The target is a DUF3077 domain-containing protein from Pseudomonas.

Target sequence: MGNEIPADHGQLGWTVGACTFMEGATKGTRLFRVEPGNCANHAMEQASVLLDSARRASFIGVMDNEPVLVWASHYLSDMAKALMDDAHMGILKKV

Starting binder sequence: DDDDDDDDEYSSLLVRIAMILAAVAYQAWKAYKASGGNDKLEKQLKSLLKILAALIKKSGKEPEVMKKIKKTVDPDLVEAIEEALEEL

A model of the two together, with the target as the first chain:
Amino acid sequence: MGNEIPADHGQLGWTVGACTFMEGATKGTRLFRVEPGNCANHAMEQASVLLDSARRASFIGVMDNEPVLVWASHYLSDMAKALMDDAHMGILKKV
Amino acid sequence: DDDDDDDDEYSSLLVRIAMILAAVAYQAWKAYKASGGNDKLEKQLKSLLKILAALIKKSGKEPEVMKKIKKTVDPDLVEAIEEALEEL
Repeated sequence: MGNEIPADHGQLGWTVGACTFMEGATKGTRLFRVEPGNCANHAMEQASVLLDSARRASFIGVMDNEPVLVWASHYLSDMAKALMDDAHMGILKKV
Repeated sequence: DDDDDDDDEYSSLLVRIAMILAAVAYQAWKAYKASGGNDKLEKQLKSLLKILAALIKKSGKEPEVMKKIKKTVDPDLVEAIEEALEEL
């Protein structure tokens, strides 16, 4: 759970809405954007949940030769990275 | 209880991932509709649907998962998911 960032008090900041995921129609564009204004701590918690599912999926996908689980891991990690990065930007913006 | 293979933990993982991807696919479908039918968004949606269908089938809990999905997404997307399931 949570980072122990010393400057924070119990509310780390908010997602800023800058990070995106899932490749869009044109290279460099994305279909989804992290919704701004969500609690950064909550977004980081959700990113952790998504990353755990991605970690388990990638392991089983490789060990059991199940390519669909590797693909699932790709989508889950893409989402987790966007959430983590966006929350981190929000934390840096706040204090 | 389930009649899957010997690992309820595996089936539960696949169901969890399927429900996450169903929510993403629904949002992608709404974006596709809002765009007026953008071709590249359609291709991305189809790719998601194929992955989603495979996860649902491999989970061994297709009836339960589809019941949940039918409660939350539009019938047109449900039909698309069912078509993807038939291709497996």

All structures and binding effects described here are predicted by computation rather than measured in the laboratory.

## Variant 1: L14→I

L14, in the binder's first helix, rests against the target's L69. The complex with the L14→I variant is predicted to hold together about as tightly as the starting one. The isoleucine cannot be placed reliably, so its contacts offer no explanation. The starting sequence remains the working design.

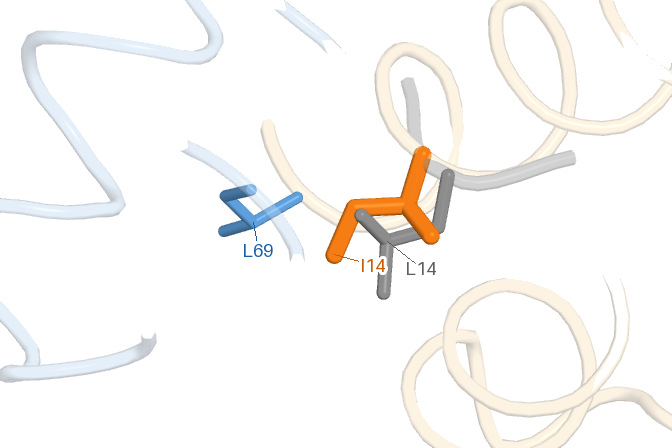
L14→I near the target's L69, with the old side chain in gray, the new one in orange and the target in blue. Each close-up shows one of several predicted models, with close polar atoms joined by dashes; the discussion ignores those that don't recur across predictions.

## Variant 2: I17→E

One turn along the same helix, I17 packs against the target's L76. With I17→E, the modelled complex seems more loosely bound, and the mutation is dropped. The glutamate's position is uncertain, but a likely cause is the cost of stripping water from a charged group and setting it against a nonpolar surface.

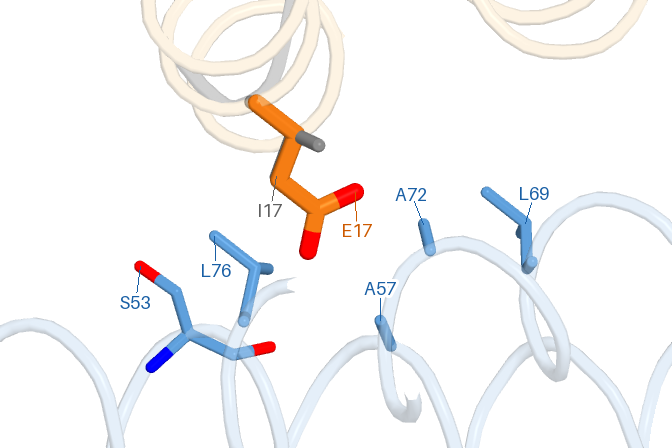
I17→E with the target's S53, A57, L69, A72 and L76.

## Variant 3: S47→R

S47, in the binder's second helix, only grazes the target's Y75. Taken on its own, S47→R is predicted to favor binding. The arginine lies against the target's W71 and Y75 and hydrogen-bonds to Y75, as the binder's Q44 now does too. Arginine's long chain and flat, positive tip suit aromatic rings, and probably cover a surface that serine is too short to reach. The mutation enters the working design.

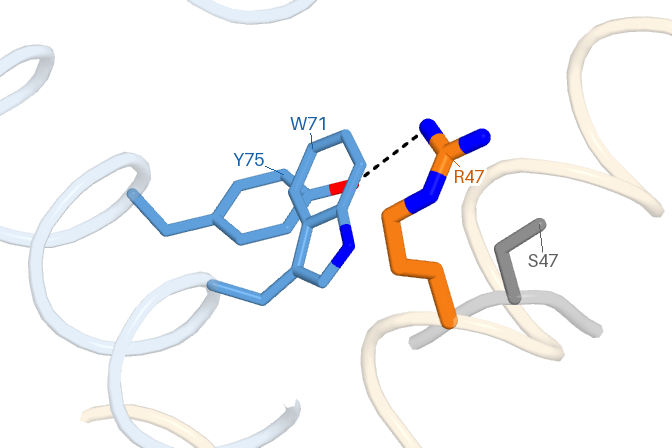
S47→R with the target's W71 and Y75.

## Variant 4: L13→F

L13, in the first helix, touches the target's S53 and R56. With L13→F included, the binder is expected to track the working design closely. Phenylalanine keeps these contacts and adds the target's A57, while the binder's I17 loses touch with S53. The gain and loss may cancel, and leucine stays.

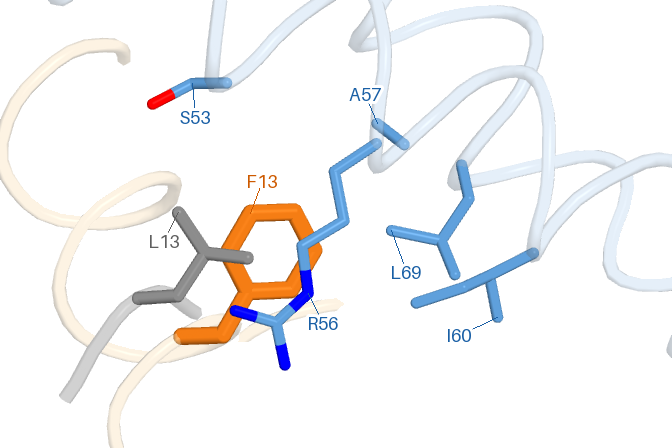
L13→F with the target's S53, R56, A57, I60 and L69.

## Variant 5: A28→Y

A28 sits farther along the first helix, against F32 in a loop of the target. One would expect the A28→Y variant to bind much more tightly than the working design. Tyrosine packs against the target's M22, L31 and F32 and forms a hydrogen bond to the backbone of E23. The binder's I17, L41 and I51 give up some packing, but the ring apparently more than compensates by filling space that alanine leaves open and anchoring its hydroxyl on the loop. Y28 is carried forward alongside R47.

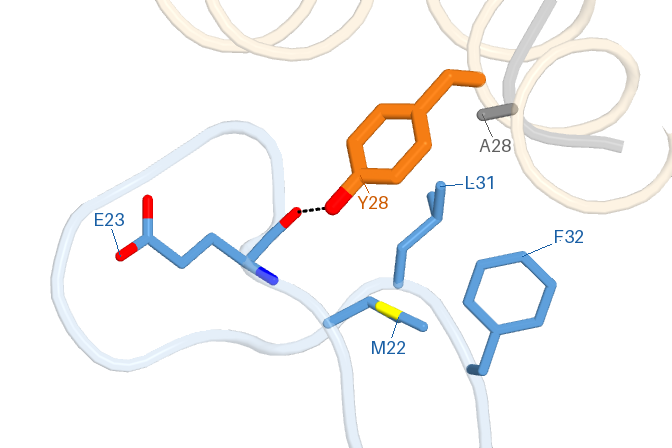
A28→Y with the target's M22, E23, L31 and F32.

## Variant 6: S12→N

S12, in the first helix, has no lasting contact with the target. The complex with the S12→N variant is computed to be about as tight as that of the working design. Asparagine also stays clear of the target, as might be expected when one small polar residue replaces another outside the interface. Serine is retained.

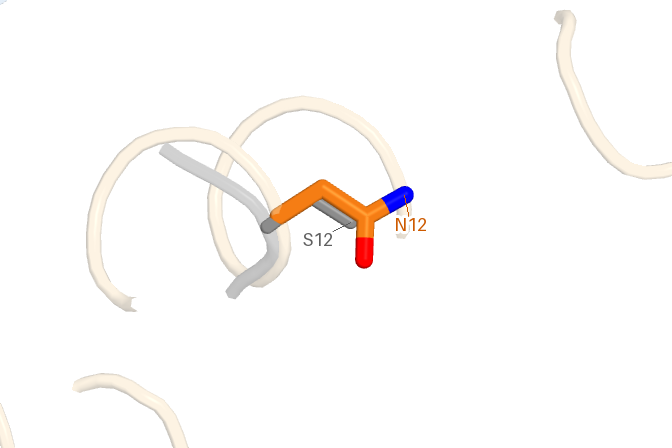
S12→N, with no target residue near enough to be drawn.

## Variant 7: L55→W

L55, in the second helix, makes only slight contact with the target's L69 in the working design. With L55→W, the predicted complex seems about as tightly bound as before.

Tryptophan reaches the target's A57, I60, L69 and A72 and hydrogen-bonds to the backbone of L69, and the binder's K58 gains a salt bridge to the target's D64. At the other end of the interface, however, the binder's V24 and Y28 lose the target's F32, and its K40 loses T26. The bulky ring may shift the binder, trading contact in one region for contact in another. The mutation is not adopted.

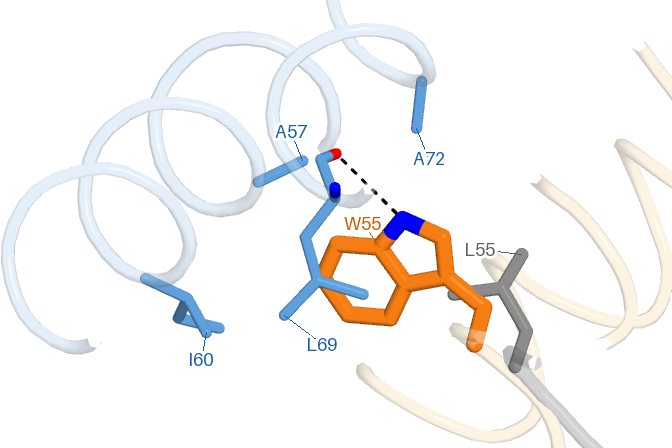
L55→W with the target's A57, I60, L69 and A72.

## Variant 8: Q44→G

Q44, in the second helix, packs against the target's E23 and hydrogen-bonds to it. On its own, Q44→G appears in the predictions to disfavor binding strongly. Glycine makes no stable contact, and the binder's I20 and K40 lose their packing on the target's M79 and T26, respectively. The penalty probably combines the loss of a polar anchor with glycine's tendency to loosen a helix, although this variant cannot separate the two. Glutamine stays.

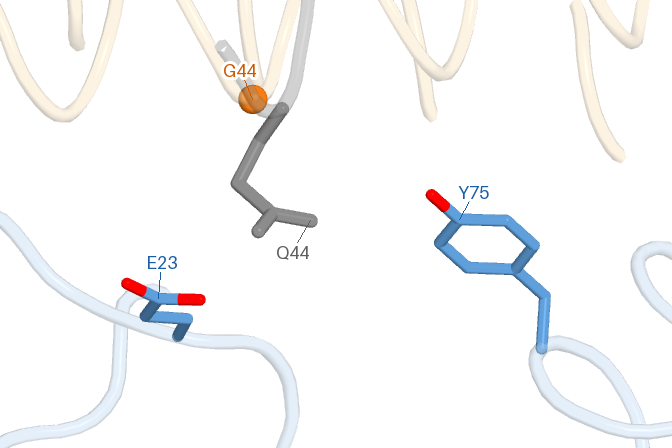
Q44→G with the target's E23 and Y75.

## Variant 9: L13→Y

The binder's L13, which lies against the target's S53 and R56, now becomes tyrosine. Carrying L13→Y, the binder is predicted to perform much like the working design. Tyrosine touches only R56. Elsewhere the binder's I17 and I51 gain packing, its I20 and Y28 lose some, and its R16 is no longer close to the like charge of the target's R56. Since phenylalanine is also neutral, an aromatic ring here seems to offer nothing over leucine, which is kept.

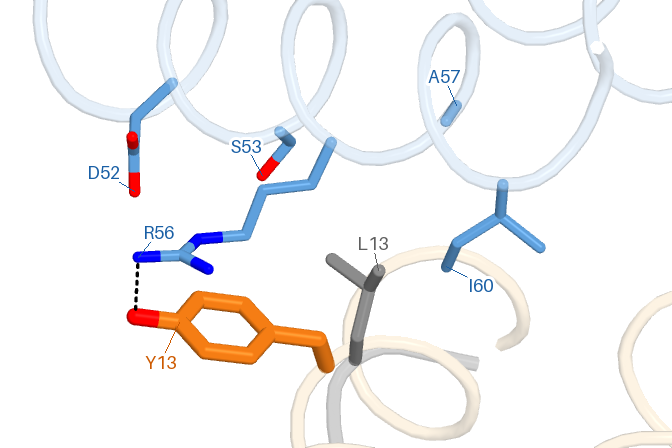
L13→Y with the target's D52, S53, R56, A57 and I60.

## Variant 10: V24→L

V24, in the first helix, packs against the target's M22 and F32. One would expect the V24→L variant to bind about as tightly as the working design. Leucine extends to the target's Y75 and M79, but the binder's I20 loses M79 and its Y28 loses the hydrogen bond to the E23 backbone. The longer side chain seems to redistribute contacts in an already occupied space, and valine remains.

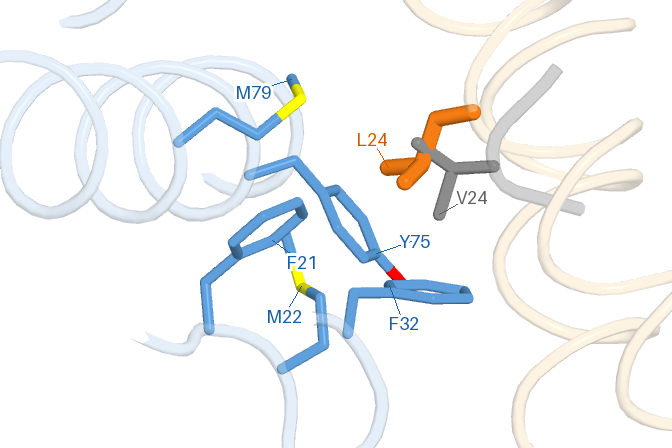
V24→L with the target's F21, M22, F32, Y75 and M79.

## Variant 11: L14→F

In the working design, the binder's L14 just brushes the target's L69. The complex with the L14→F variant is predicted to be tighter. Phenylalanine packs against the target's I60, while the binder's I17, I51 and K58 gain contact with the target's S53, A72 and L69, respectively. The binder's A31 loses touch with the target's L31.

Isoleucine, the same size as leucine, made no appreciable difference here in the starting design, so the benefit plausibly comes from the ring's longer reach across a nonpolar surface. F14 joins R47 and Y28 in the working design.

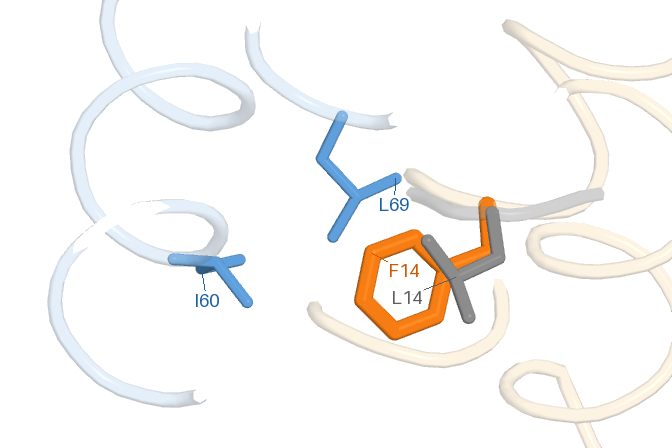
L14→F with the target's I60 and L69.

## Variant 12: L45→G

L45 belongs to the second helix and makes no persistent contact with the target. With L45→G, the modelled complex seems more loosely bound. Glycine makes no contact either, and the binder's K40 even gains packing on the target's E23, so the interface does not explain the decline. Glycine may instead weaken the helix that presents Q44 and R47, or remove packing within the binder. The mutation is discarded.

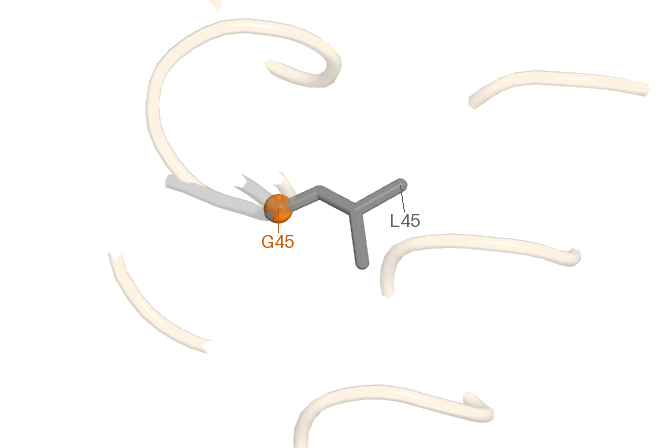
L45→G, with no target residue within drawing range.

## Variant 13: L52→I

L52, also in the second helix, does not engage the target. Taken alone, L52→I appears binding-neutral in the predictions. Isoleucine likewise stays out of the interface, and probably preserves enough nonpolar bulk to fill leucine's role in the fold. The working design is unchanged.

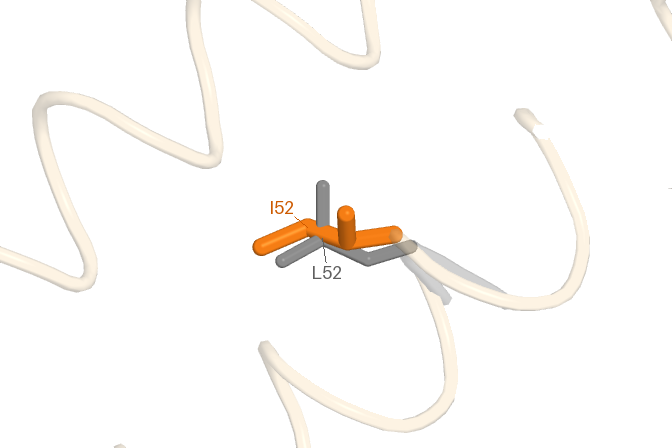
L52→I, with no target residue close enough to show.

## Variant 14: L88→V

L88 is the binder's last residue, outside the helices and without steady contact with the target. With L88→V in place, the binder is expected to match the working design closely. Valine finds no partner on the target either, so shortening this terminal side chain presumably matters little. Leucine is left in place.

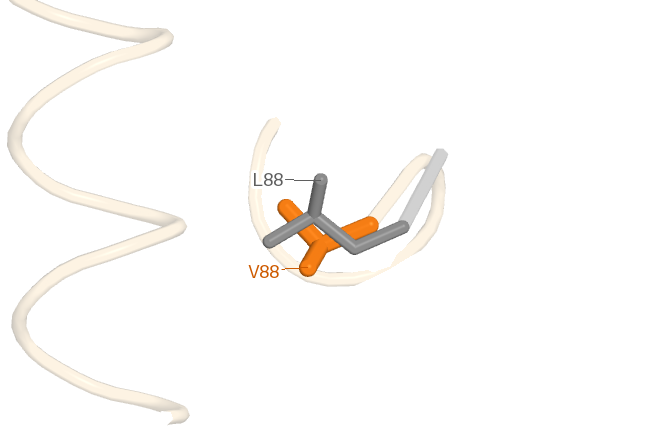
L88→V, with no target residue near enough to appear.

## Variant 15: R16→E

R16, in the first helix, lightly touches the target's V49 and S53. One would expect the R16→E variant to bind about as tightly as the working design. Glutamate hydrogen-bonds to S53, while the binder's I17 loses its packing on that residue. Tolerance of a reversed charge suggests that this position lies at the rim of the interface, where water can accommodate either sign. Arginine stays.

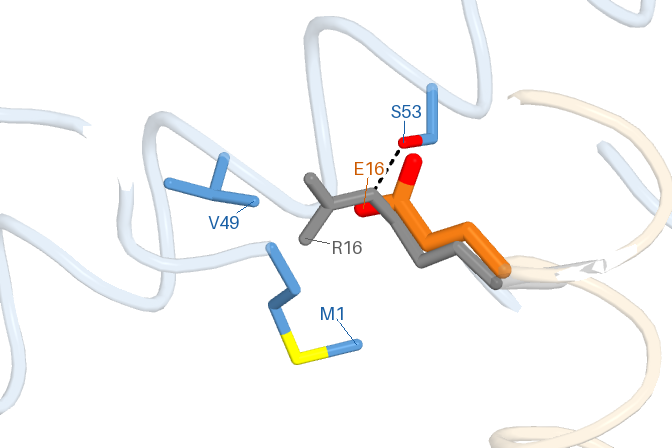
R16→E with the target's M1, V49 and S53.

## Variant 16: Q27→R

Q27, in the first helix, lies against the target's F32. The complex with the Q27→R variant is computed to be about as tight as that of the working design. Arginine keeps F32, packs against the target's L31 and hydrogen-bonds to its backbone, but the binder's Q44 loses its hydrogen bond to the target's E23. One polar link may simply replace another, and the mutation is not retained.

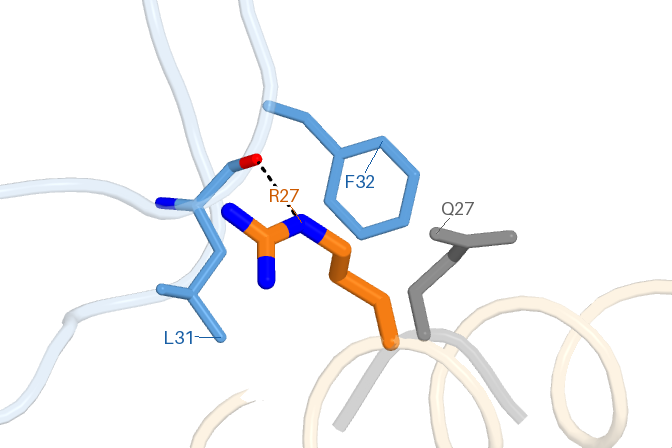
Q27→R with the target's L31 and F32.

## The final design

The best design overall is variant 11, which combines S47→R, A28→Y and L14→F. It is predicted to bind far more tightly than the starting design, and its interface is modelled with confidence.

Final binder sequence: DDDDDDDDEYSSLFVRIAMILAAVAYQYWKAYKASGGNDKLEKQLKRLLKILAALIKKSGKEPEVMKKIKKTVDPDLVEAIEEALEEL

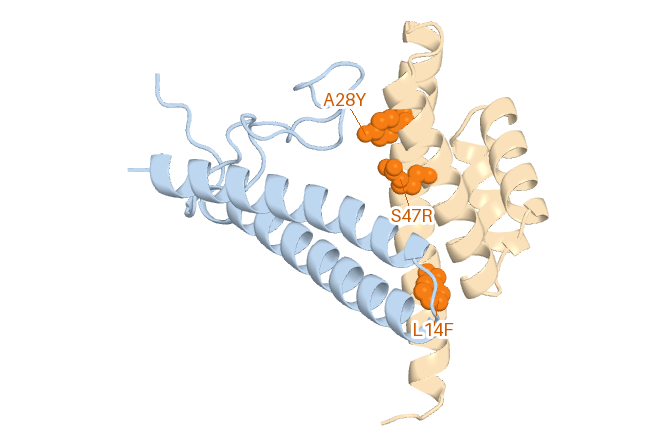
The final complex, with the target in pale blue, the binder in pale orange and the side chains that differ from the start as orange spheres.

## What the target favors

The predictions favor a pair of binder helices presenting a largely nonpolar face. Binder residues I17, I20, L21, V24, L48, I51 and L55 together cover the target's M22, F32, L69, W71, A72, Y75, L76 and M79. At the margins, the binder's E9 forms a salt bridge with the target's R56, and its K58 with the target's D64.

The predicted gains come from larger side chains that reach uncovered surface: tyrosine at binder position 28, packing on the target's loop and bonding to the E23 backbone; arginine at 47, across the target's W71 and Y75; and phenylalanine at 14, against the target's I60. Position 44 is well served by glutamine, which in the final model hydrogen-bonds to the target's E23 and Y75.

The predictions disfavor a negative charge at binder position 17 and glycine at 44 or 45, even though 45 does not touch the target. Size alone brings no expected benefit: the larger residues tried at 13, 24, 27 and 55 make new contacts, on their own or through neighbors, while others are lost, so each mutation has to be judged across the whole interface.